# Substitutions in a minibinder against a lipocalin-like protein

The target is a lipocalin-like domain-containing protein from Flavobacteriaceae.

Target sequence: MGNLIYKLFLIVILSLTFTSCNNDDDKNDLESLNGDYSGTFTVVYLNGDTFSNAVTLSFNEGKNYKSSGNGNNNDFYPAGGSGPYEMRNSKITFSDNNIWLAHFDWNLILSGEYGYSINGNELNIFANRTEFGLYKYELLK

Starting binder: EEYVEVDDPNVIGERVEVPDNPPDKVTSVELLRDSNGNPYYLLTFESGLKVRARPGVLLKKVQ

This is the structural model for those sequences.
Amino acid sequence: MGNLIYKLFLIVILSLTFTSCNNDDDKNDLESLNGDYSGTFTVVYLNGDTFSNAVTLSFNEGKNYKSSGNGNNNDFYPAGGSGPYEMRNSKITFSDNNIWLAHFDWNLILSGEYGYSINGNELNIFANRTEFGLYKYELLK
Amino acid sequence: EEYVEVDDPNVIGERVEVPDNPPDKVTSVELLRDSNGNPYYLLTFESGLKVRARPGVLLKKVQ
Repeated sequence: MGNLIYKLFLIVILSLTFTSCNNDDDKNDLESLNGDYSGTFTVVYLNGDTFSNAVTLSFNEGKNYKSSGNGNNNDFYPAGGSGPYEMRNSKITFSDNNIWLAHFDWNLILSGEYGYSINGNELNIFANRTEFGLYKYELLK
Repeated sequence: EEYVEVDDPNVIGERVEVPDNPPDKVTSVELLRDSNGNPYYLLTFESGLKVRARPGVLLKKVQ
């Protein structure tokens, strides 16, 4: 019983160390990130339900991001979000500077810290929010 | 002054721009924490509308 918990803890620690891939290239990633992307925002909730919506995302010279799309009132998705972003320690942190009607689901706004991967024109942005689910932006330039 | 911060005590009583709505007067502000423990403010307007914003976000004042 204790060995399984210890092995699961080690797996979590090992996954954190996988950030060694291209950590030295945050400034190159910052430059390659710039531009306009489109794709899909998905949340896989803890109970297995999913939310999904088309999204666009732009980055401007390491300063500001802007997310756009069509809102979805049935899922309380406002679409949008914008503000400064920064890349550090192989993460992107988004700081949304808007006010939002409280009717919308606040957790669907692009804000906070995300992991990312860049492969050519593909940009994937992801976070495991342990009390909510897996958040993913799967984008193409 | 054209702007006021959501966490400024003087925000209560100010009429400000509201997304997709006519300008509205702030009647109360509540400091809350999201599921990650990060702070935010819940503002209630005279109309009964409510908005959320992070600390330091600016509201545009109107007359």

All structures and effects of sequence changes described here are inferred from computational predictions, not measured.

## Round 1: glutamine in place of Arg52, proline in place of Arg54

With these two substitutions, the design is predicted to bind better and becomes the incumbent. Binder position 52, in strand 5, keeps its main-chain hydrogen bond with target Trp100 and still rests against Ala102 and Trp106. Where arginine bonds to the target backbone at Ala102 and Phe104, glutamine bonds at Leu101 and Phe104.

In the following loop, binder Pro54 retains the contact with target Trp106 and adds Asn97. Binder Ser35 also gains hydrogen bonds to target Asn107. Glutamine's amide can both donate and accept hydrogen bonds, and proline may steady the loop, but their contributions are not separated here.

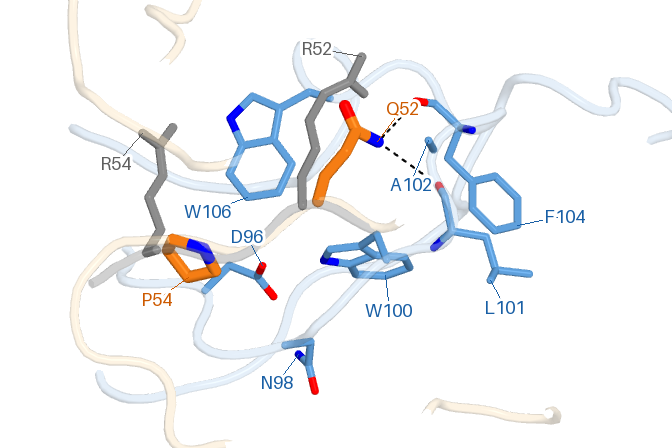
Glutamine in place of Arg52 and proline in place of Arg54, with old side chains gray, new ones orange, and target residues including Trp100, Leu101, Phe104 and Trp106 blue. Only one of the repeated predictions is pictured each time, with dashes for its possible hydrogen bonds; only those that persist from model to model count as bonds in the text.

## Round 2: arginine in place of Leu32, alanine in place of Ser35, asparagine in place of Gln63

The predicted effect is positive, and all three substitutions carry forward. Binder loop residue 35 gives up its side-chain hydrogen bond to target Asn107 but keeps the one from its backbone. It now touches target Arg129 as well as Asn107 and Phe132, which suggests that a methyl group fits well here. Binder positions 32 and 63 make no consistent target contact before or after, though indirect effects remain possible.

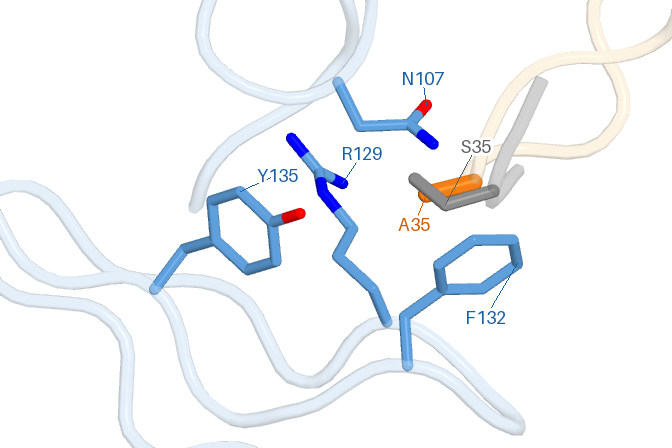
Alanine in place of Ser35, beside target Asn107, Arg129 and Phe132.

## Round 3: asparagine in place of Asp34, methionine in place of Leu49

This variant ranks far lower than the incumbent and is dropped. Beforehand, binder Asp34 in strand 3 lies against target Trp106, while binder Leu49 in strand 5 only grazes target Leu101. The variant cannot be placed reliably on the target, so there are no new contacts to explain the result.

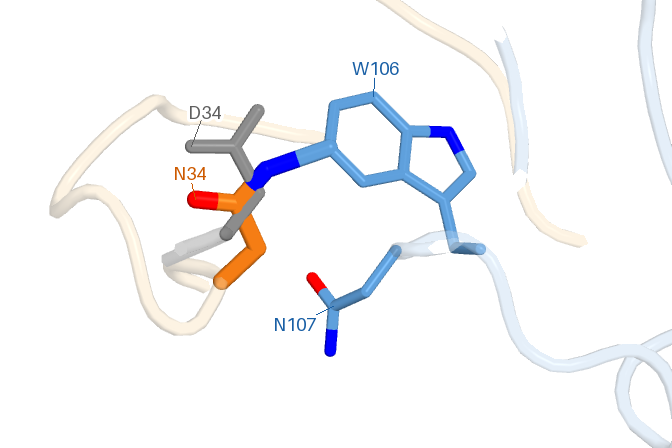
Asparagine in place of Asp34, with target Trp106 and Asn107.

## Round 4: isoleucine in place of Ala35, tryptophan in place of Asn36, tyrosine in place of Pro54

The design is predicted to bind much worse, so the incumbent stays. All three binder loop residues grow larger. Ile35 reaches target Tyr135 but loses the backbone bond to target Asn107, and Trp36 touches target Arg129 without the former hydrogen bond. Binder Tyr54 trades target Asn97 for Asp96 and Ser111. Binder Gln52 also loses both side-chain bonds to the target backbone, so the added bulk may shift the whole interface.

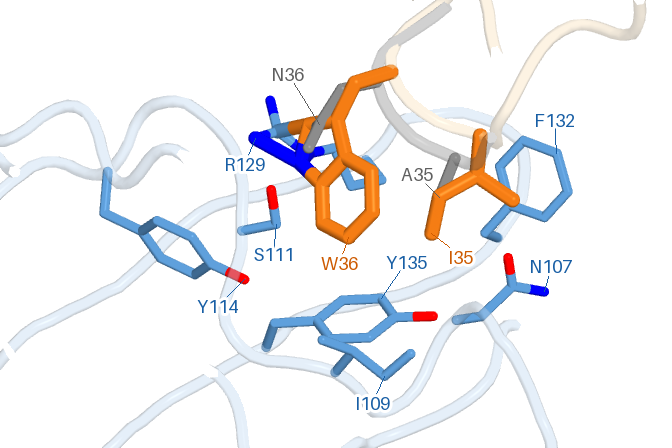
Isoleucine in place of Ala35 and tryptophan in place of Asn36, near target Asn107, Arg129, Phe132 and Tyr135.

## Round 5: arginine in place of Tyr40

This single substitution has a strongly negative predicted effect and is not kept. Binder Tyr40, in strand 4, sits against target Trp106. Arginine maintains that contact and adds a salt bridge to target Asp96, but binder Pro54 leaves target Trp106 and binder Ala35 leaves target Arg129. The new charge pair apparently cannot make up for the fit of the tyrosine ring.

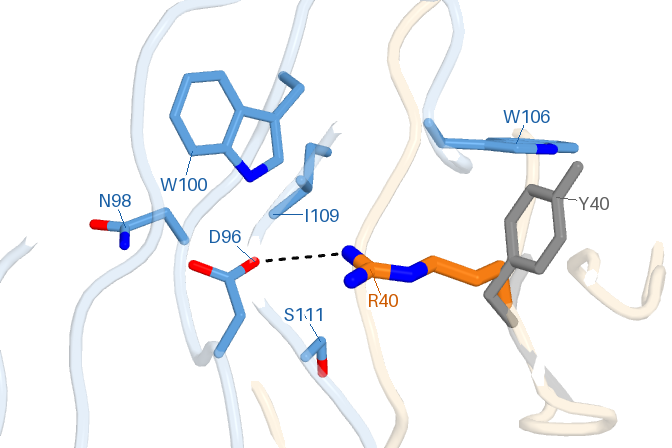
Arginine in place of Tyr40, with target Asp96, Trp100 and Trp106.

## Round 6: phenylalanine in place of Leu42, valine in place of Leu49, glutamate in place of Gln52

Together these rank much lower, and the incumbent stands. Binder Phe42, in strand 4, meets target Ala102 more fully than leucine does, while position 49 still only brushes target Leu101. Binder Glu52 keeps the main-chain bond with target Trp100 but loses the bonds to Leu101 and Phe104. A carboxylate cannot donate a hydrogen bond to a backbone carbonyl, which may contribute, although glutamate is not tested alone.

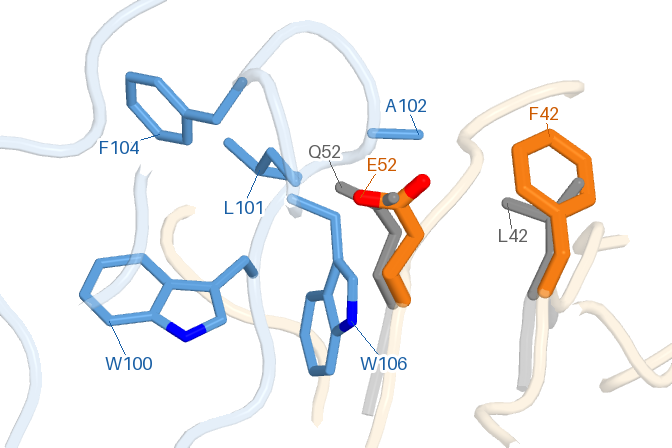
Glutamate in place of Gln52 and phenylalanine in place of Leu42, near target Leu101, Ala102 and Phe104.

## Round 7: glutamate in place of Asp34

Predicted binding is far worse, and aspartate stays. The substitution preserves the charge and adds just one methylene group beside target Trp106, yet no dependable model of the complex results. Negative charge alone is evidently not enough at this position. Aspartate's particular geometry may matter, but there are no contacts to confirm it.

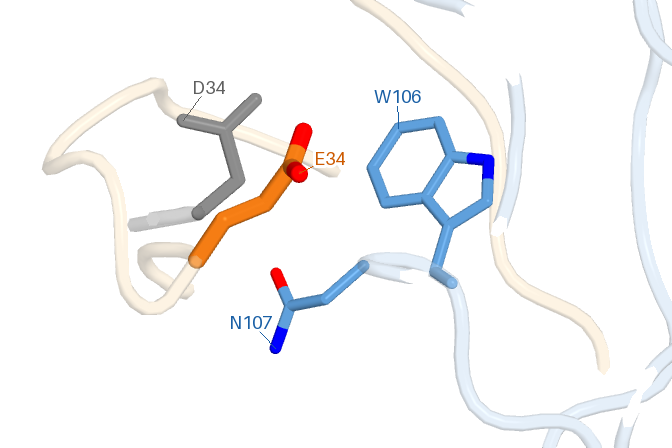
Glutamate in place of Asp34, with target Trp106 and Asn107.

## Round 8: glutamine in place of Asn36, glutamine in place of Tyr40, arginine in place of Gln52

The combination ranks far below the incumbent and is discarded. Binder Gln36 hydrogen-bonds to the target backbone at Ser111 and Glu113 instead of to Arg129, and binder Gln40 still touches target Trp106. Binder Arg52 forms a salt bridge with target Asp96 and a bond to the Asn98 backbone, giving up those to Leu101 and Phe104. Binder Pro54 also parts from target Trp106. The new polar contacts seem a poor exchange for the arrangement they replace.

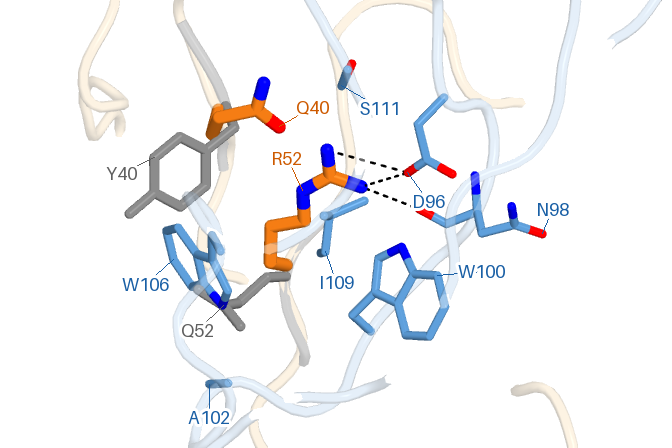
Arginine in place of Gln52 and glutamine in place of Tyr40, among target Asp96, Asn98, Trp100 and Trp106.

## Round 9: lysine in place of Ala35, tyrosine in place of Val51, isoleucine in place of Val57

The predicted effect is strongly negative, and none of the three is retained. Binder Lys35 keeps alanine's contacts, adds a bond to the target Asn107 backbone and reaches Tyr135. In strand 5, binder Tyr51 extends beyond target Ile99 to Trp100 and Leu101. However, binder loop residue 57 loses target Ile99, and binder Asp34 loses target Trp106. With so much contact gained, these losses do not clearly explain the result.

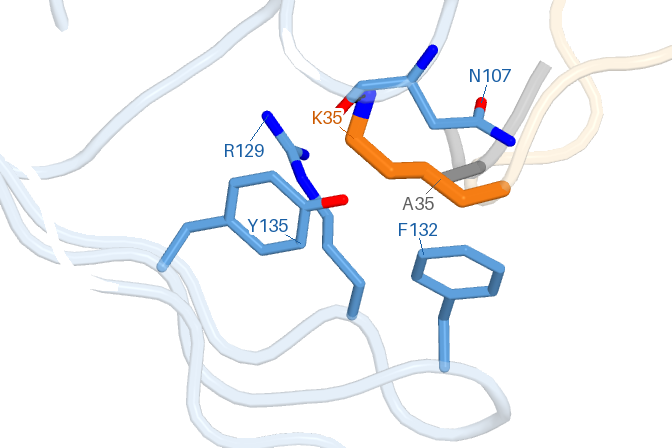
Lysine in place of Ala35, beside target Asn107, Arg129, Phe132 and Tyr135.

## Round 10: alanine in place of Asn36, glutamate in place of Lys50, arginine in place of Pro54

This design is predicted to bind much worse and is set aside. Binder Ala36 touches target Arg129 without hydrogen-bonding to it, and binder Glu50 preserves strand 5's main-chain bond with target Ala102. Binder Arg54 stays on target Trp106 but trades the Asn97 contact for a bond to Ser111. Elsewhere, binder Asp34 loses target Trp106, and binder Gln52 loses its bond to target Leu101. Removing proline or reversing the charge at position 50 could contribute, but neither is isolated.

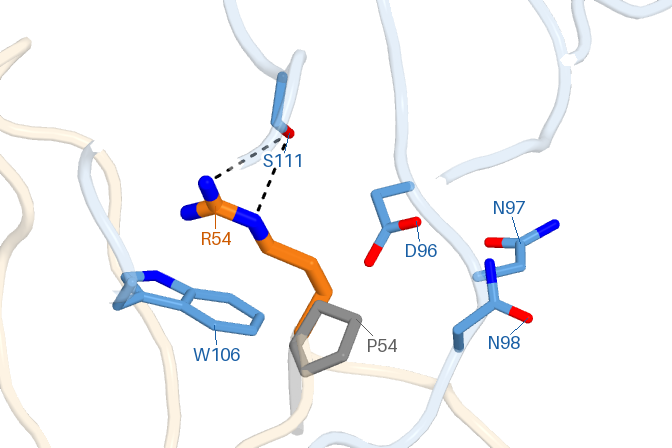
Arginine in place of Pro54, with target Asn97, Trp106 and Ser111.

## Round 11: glutamine in place of Asn36, arginine in place of Gln52, arginine in place of Pro54

The variant ranks much lower, leaving the incumbent unchanged. Both restored arginines resume their starting contacts, so the bond to target Leu101 and proline's contact with target Asn97 disappear. Binder Gln36 scarcely reaches target Arg129, and binder Ala35 detaches from target Asn107. This mirrors round 1 and suggests that positions 52 and 54 influence how the binder loop around position 35 settles.

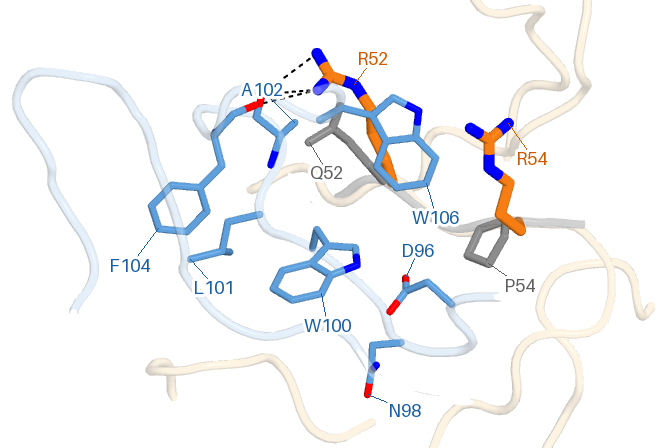
Arginine in place of both Gln52 and Pro54, near target Trp100, Ala102, Phe104 and Trp106.

## Round 12: leucine in place of Tyr40

Leucine has a large negative predicted effect, so tyrosine remains. The new side chain still meets target Trp106, and binder Asp34 even gains a hydrogen bond to that residue, while binder Pro54 loses target Asn97. These contacts alone explain little. Taken with round 5, the result suggests that tyrosine's flat ring or its hydroxyl supplies something that neither leucine nor arginine can.

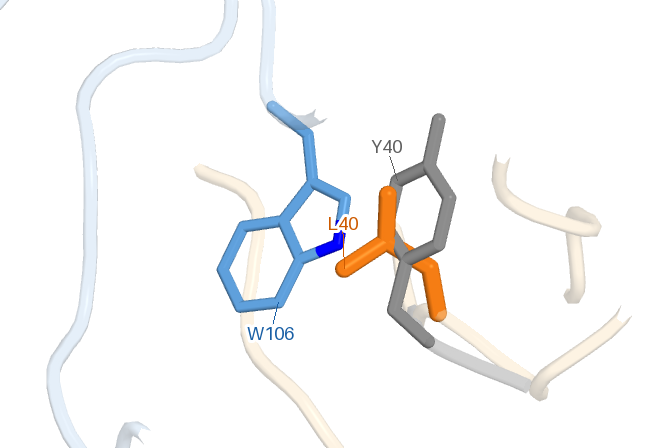
Leucine in place of Tyr40, beside target Trp106.

## Round 13: proline in place of Asp34, glutamate in place of Tyr40, phenylalanine in place of Leu42

Much worse binding is predicted, and the set is rejected. In the incumbent, Asp34 and Tyr40 both touch target Trp106, and Leu42 skims target Ala102. The variant has no trustworthy bound arrangement to compare. Proline may distort binder strand 3 by removing a backbone hydrogen-bond donor, and glutamate removes an aromatic partner for the target tryptophan, but both explanations are conjecture.

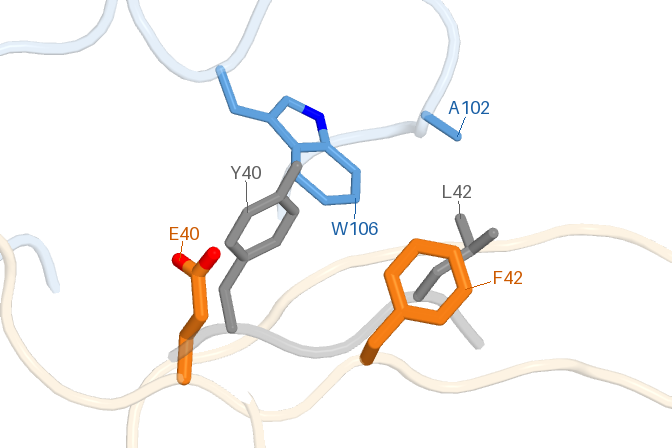
Glutamate in place of Tyr40 and phenylalanine in place of Leu42, with target Ala102 and Trp106.

## Round 14: threonine in place of Asp34, tyrosine in place of Val51, methionine in place of Pro54

These substitutions rank far lower and do not carry forward. Binder Thr34 has only a glancing contact with target Trp106, while binder Met54 keeps target Trp106 but loses Asn97. Binder Tyr51 again spreads across target Ile99, Trp100 and Leu101. Meanwhile, binder Ala35 loses target Asn107 and Arg129, so extra packing along strand 5 may come at the expense of the loop.

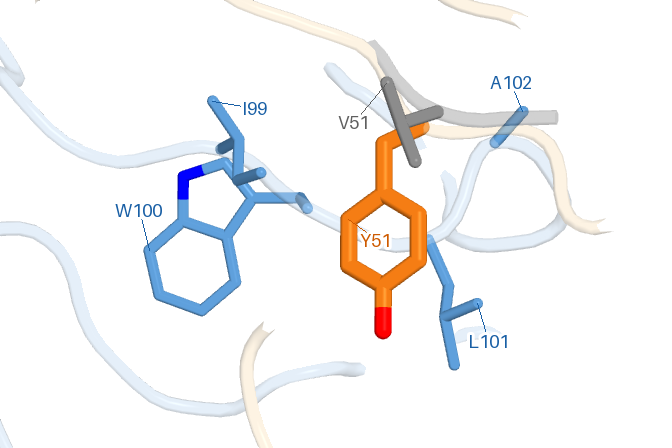
Tyrosine in place of Val51, alongside target Ile99, Trp100 and Leu101.

## Round 15: alanine in place of Asn36

The design is predicted to bind better and becomes the new incumbent. This binder loop residue loses its hydrogen bond to target Arg129 but still rests against it. No new contact accounts for the gain. An exposed hydrogen bond may be worth little because water competes for both partners. The same substitution appears in round 10, so that loss probably arises from its companions or from the combination.

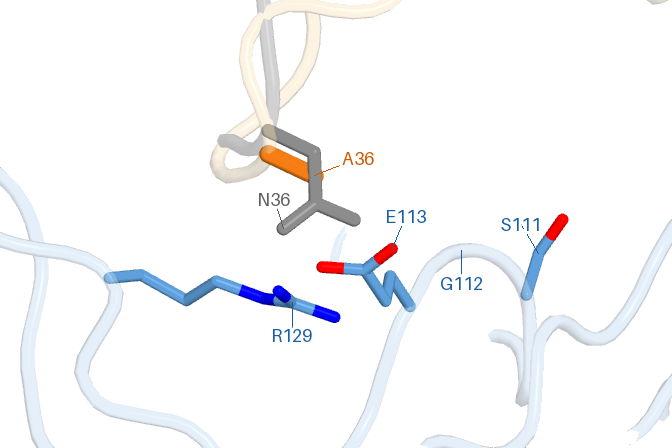
Alanine in place of Asn36, near target Gly112, Glu113 and Arg129.

## Round 16: arginine in place of Gln52

The predicted effect is strongly negative, and glutamine is retained. Binder Arg52 keeps the main-chain bond with target Trp100 but loses the bonds to Leu101 and Phe104 and the contact with Ala102. Binder Asp34 and Pro54 both come away from target Trp106. This round isolates position 52 and supports the inference that the shorter, neutral amide suits the target backbone while leaving room for neighbouring contacts.

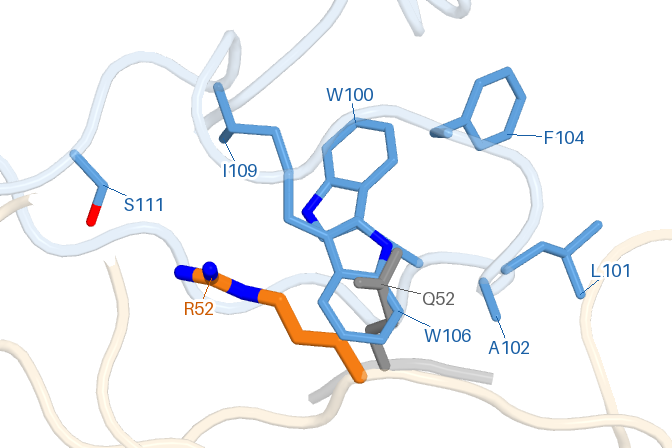
Arginine in place of Gln52, with target Trp100, Leu101, Phe104 and Trp106.

## The final design and what the target favors

The best design is the incumbent from round 15, which is predicted to bind far better than the start. It carries Arg32, Ala35, Ala36, Gln52, Pro54 and Asn63.

Final binder: EEYVEVDDPNVIGERVEVPDNPPDKVTSVELRRDAAGNPYYLLTFESGLKVQAPPGVLLKKVN

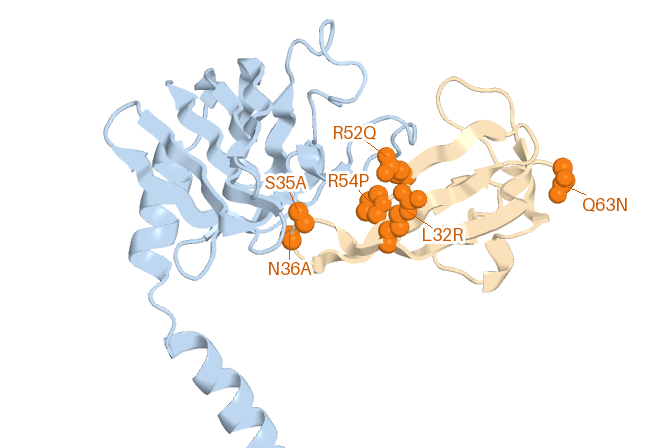
The whole final complex, with the target pale blue, the binder pale orange and side chains that differ from the start as orange spheres.

The predictions favor a binder whose strand 5 pairs with the target backbone, through binder position 50 to target Ala102 and binder position 52 to target Trp100. Glutamine is preferred at 52, where it also bonds to the target backbone at Leu101 and Phe104. Around target Trp106, the favored binder residues are a short aspartate at 34, an aromatic tyrosine at 40 and a compact proline at 54, although proline's support comes only from combined substitutions.

Small side chains appear to suit binder positions 35 and 36, where two alanines together meet target Asn107, Arg129 and Phe132. Modest hydrophobic residues, binder Pro19, Val51 and Val57, cover target Ile99.

The predictions argue against replacing binder Asp34 or Tyr40 and against a charged residue at 52. Bulkier side chains at 35, 36, 51 and 54 also look unfavorable, though they are tested only in combinations. Added salt bridges and broader packing are not rewarded here when the existing fit around target Trp106 loosens.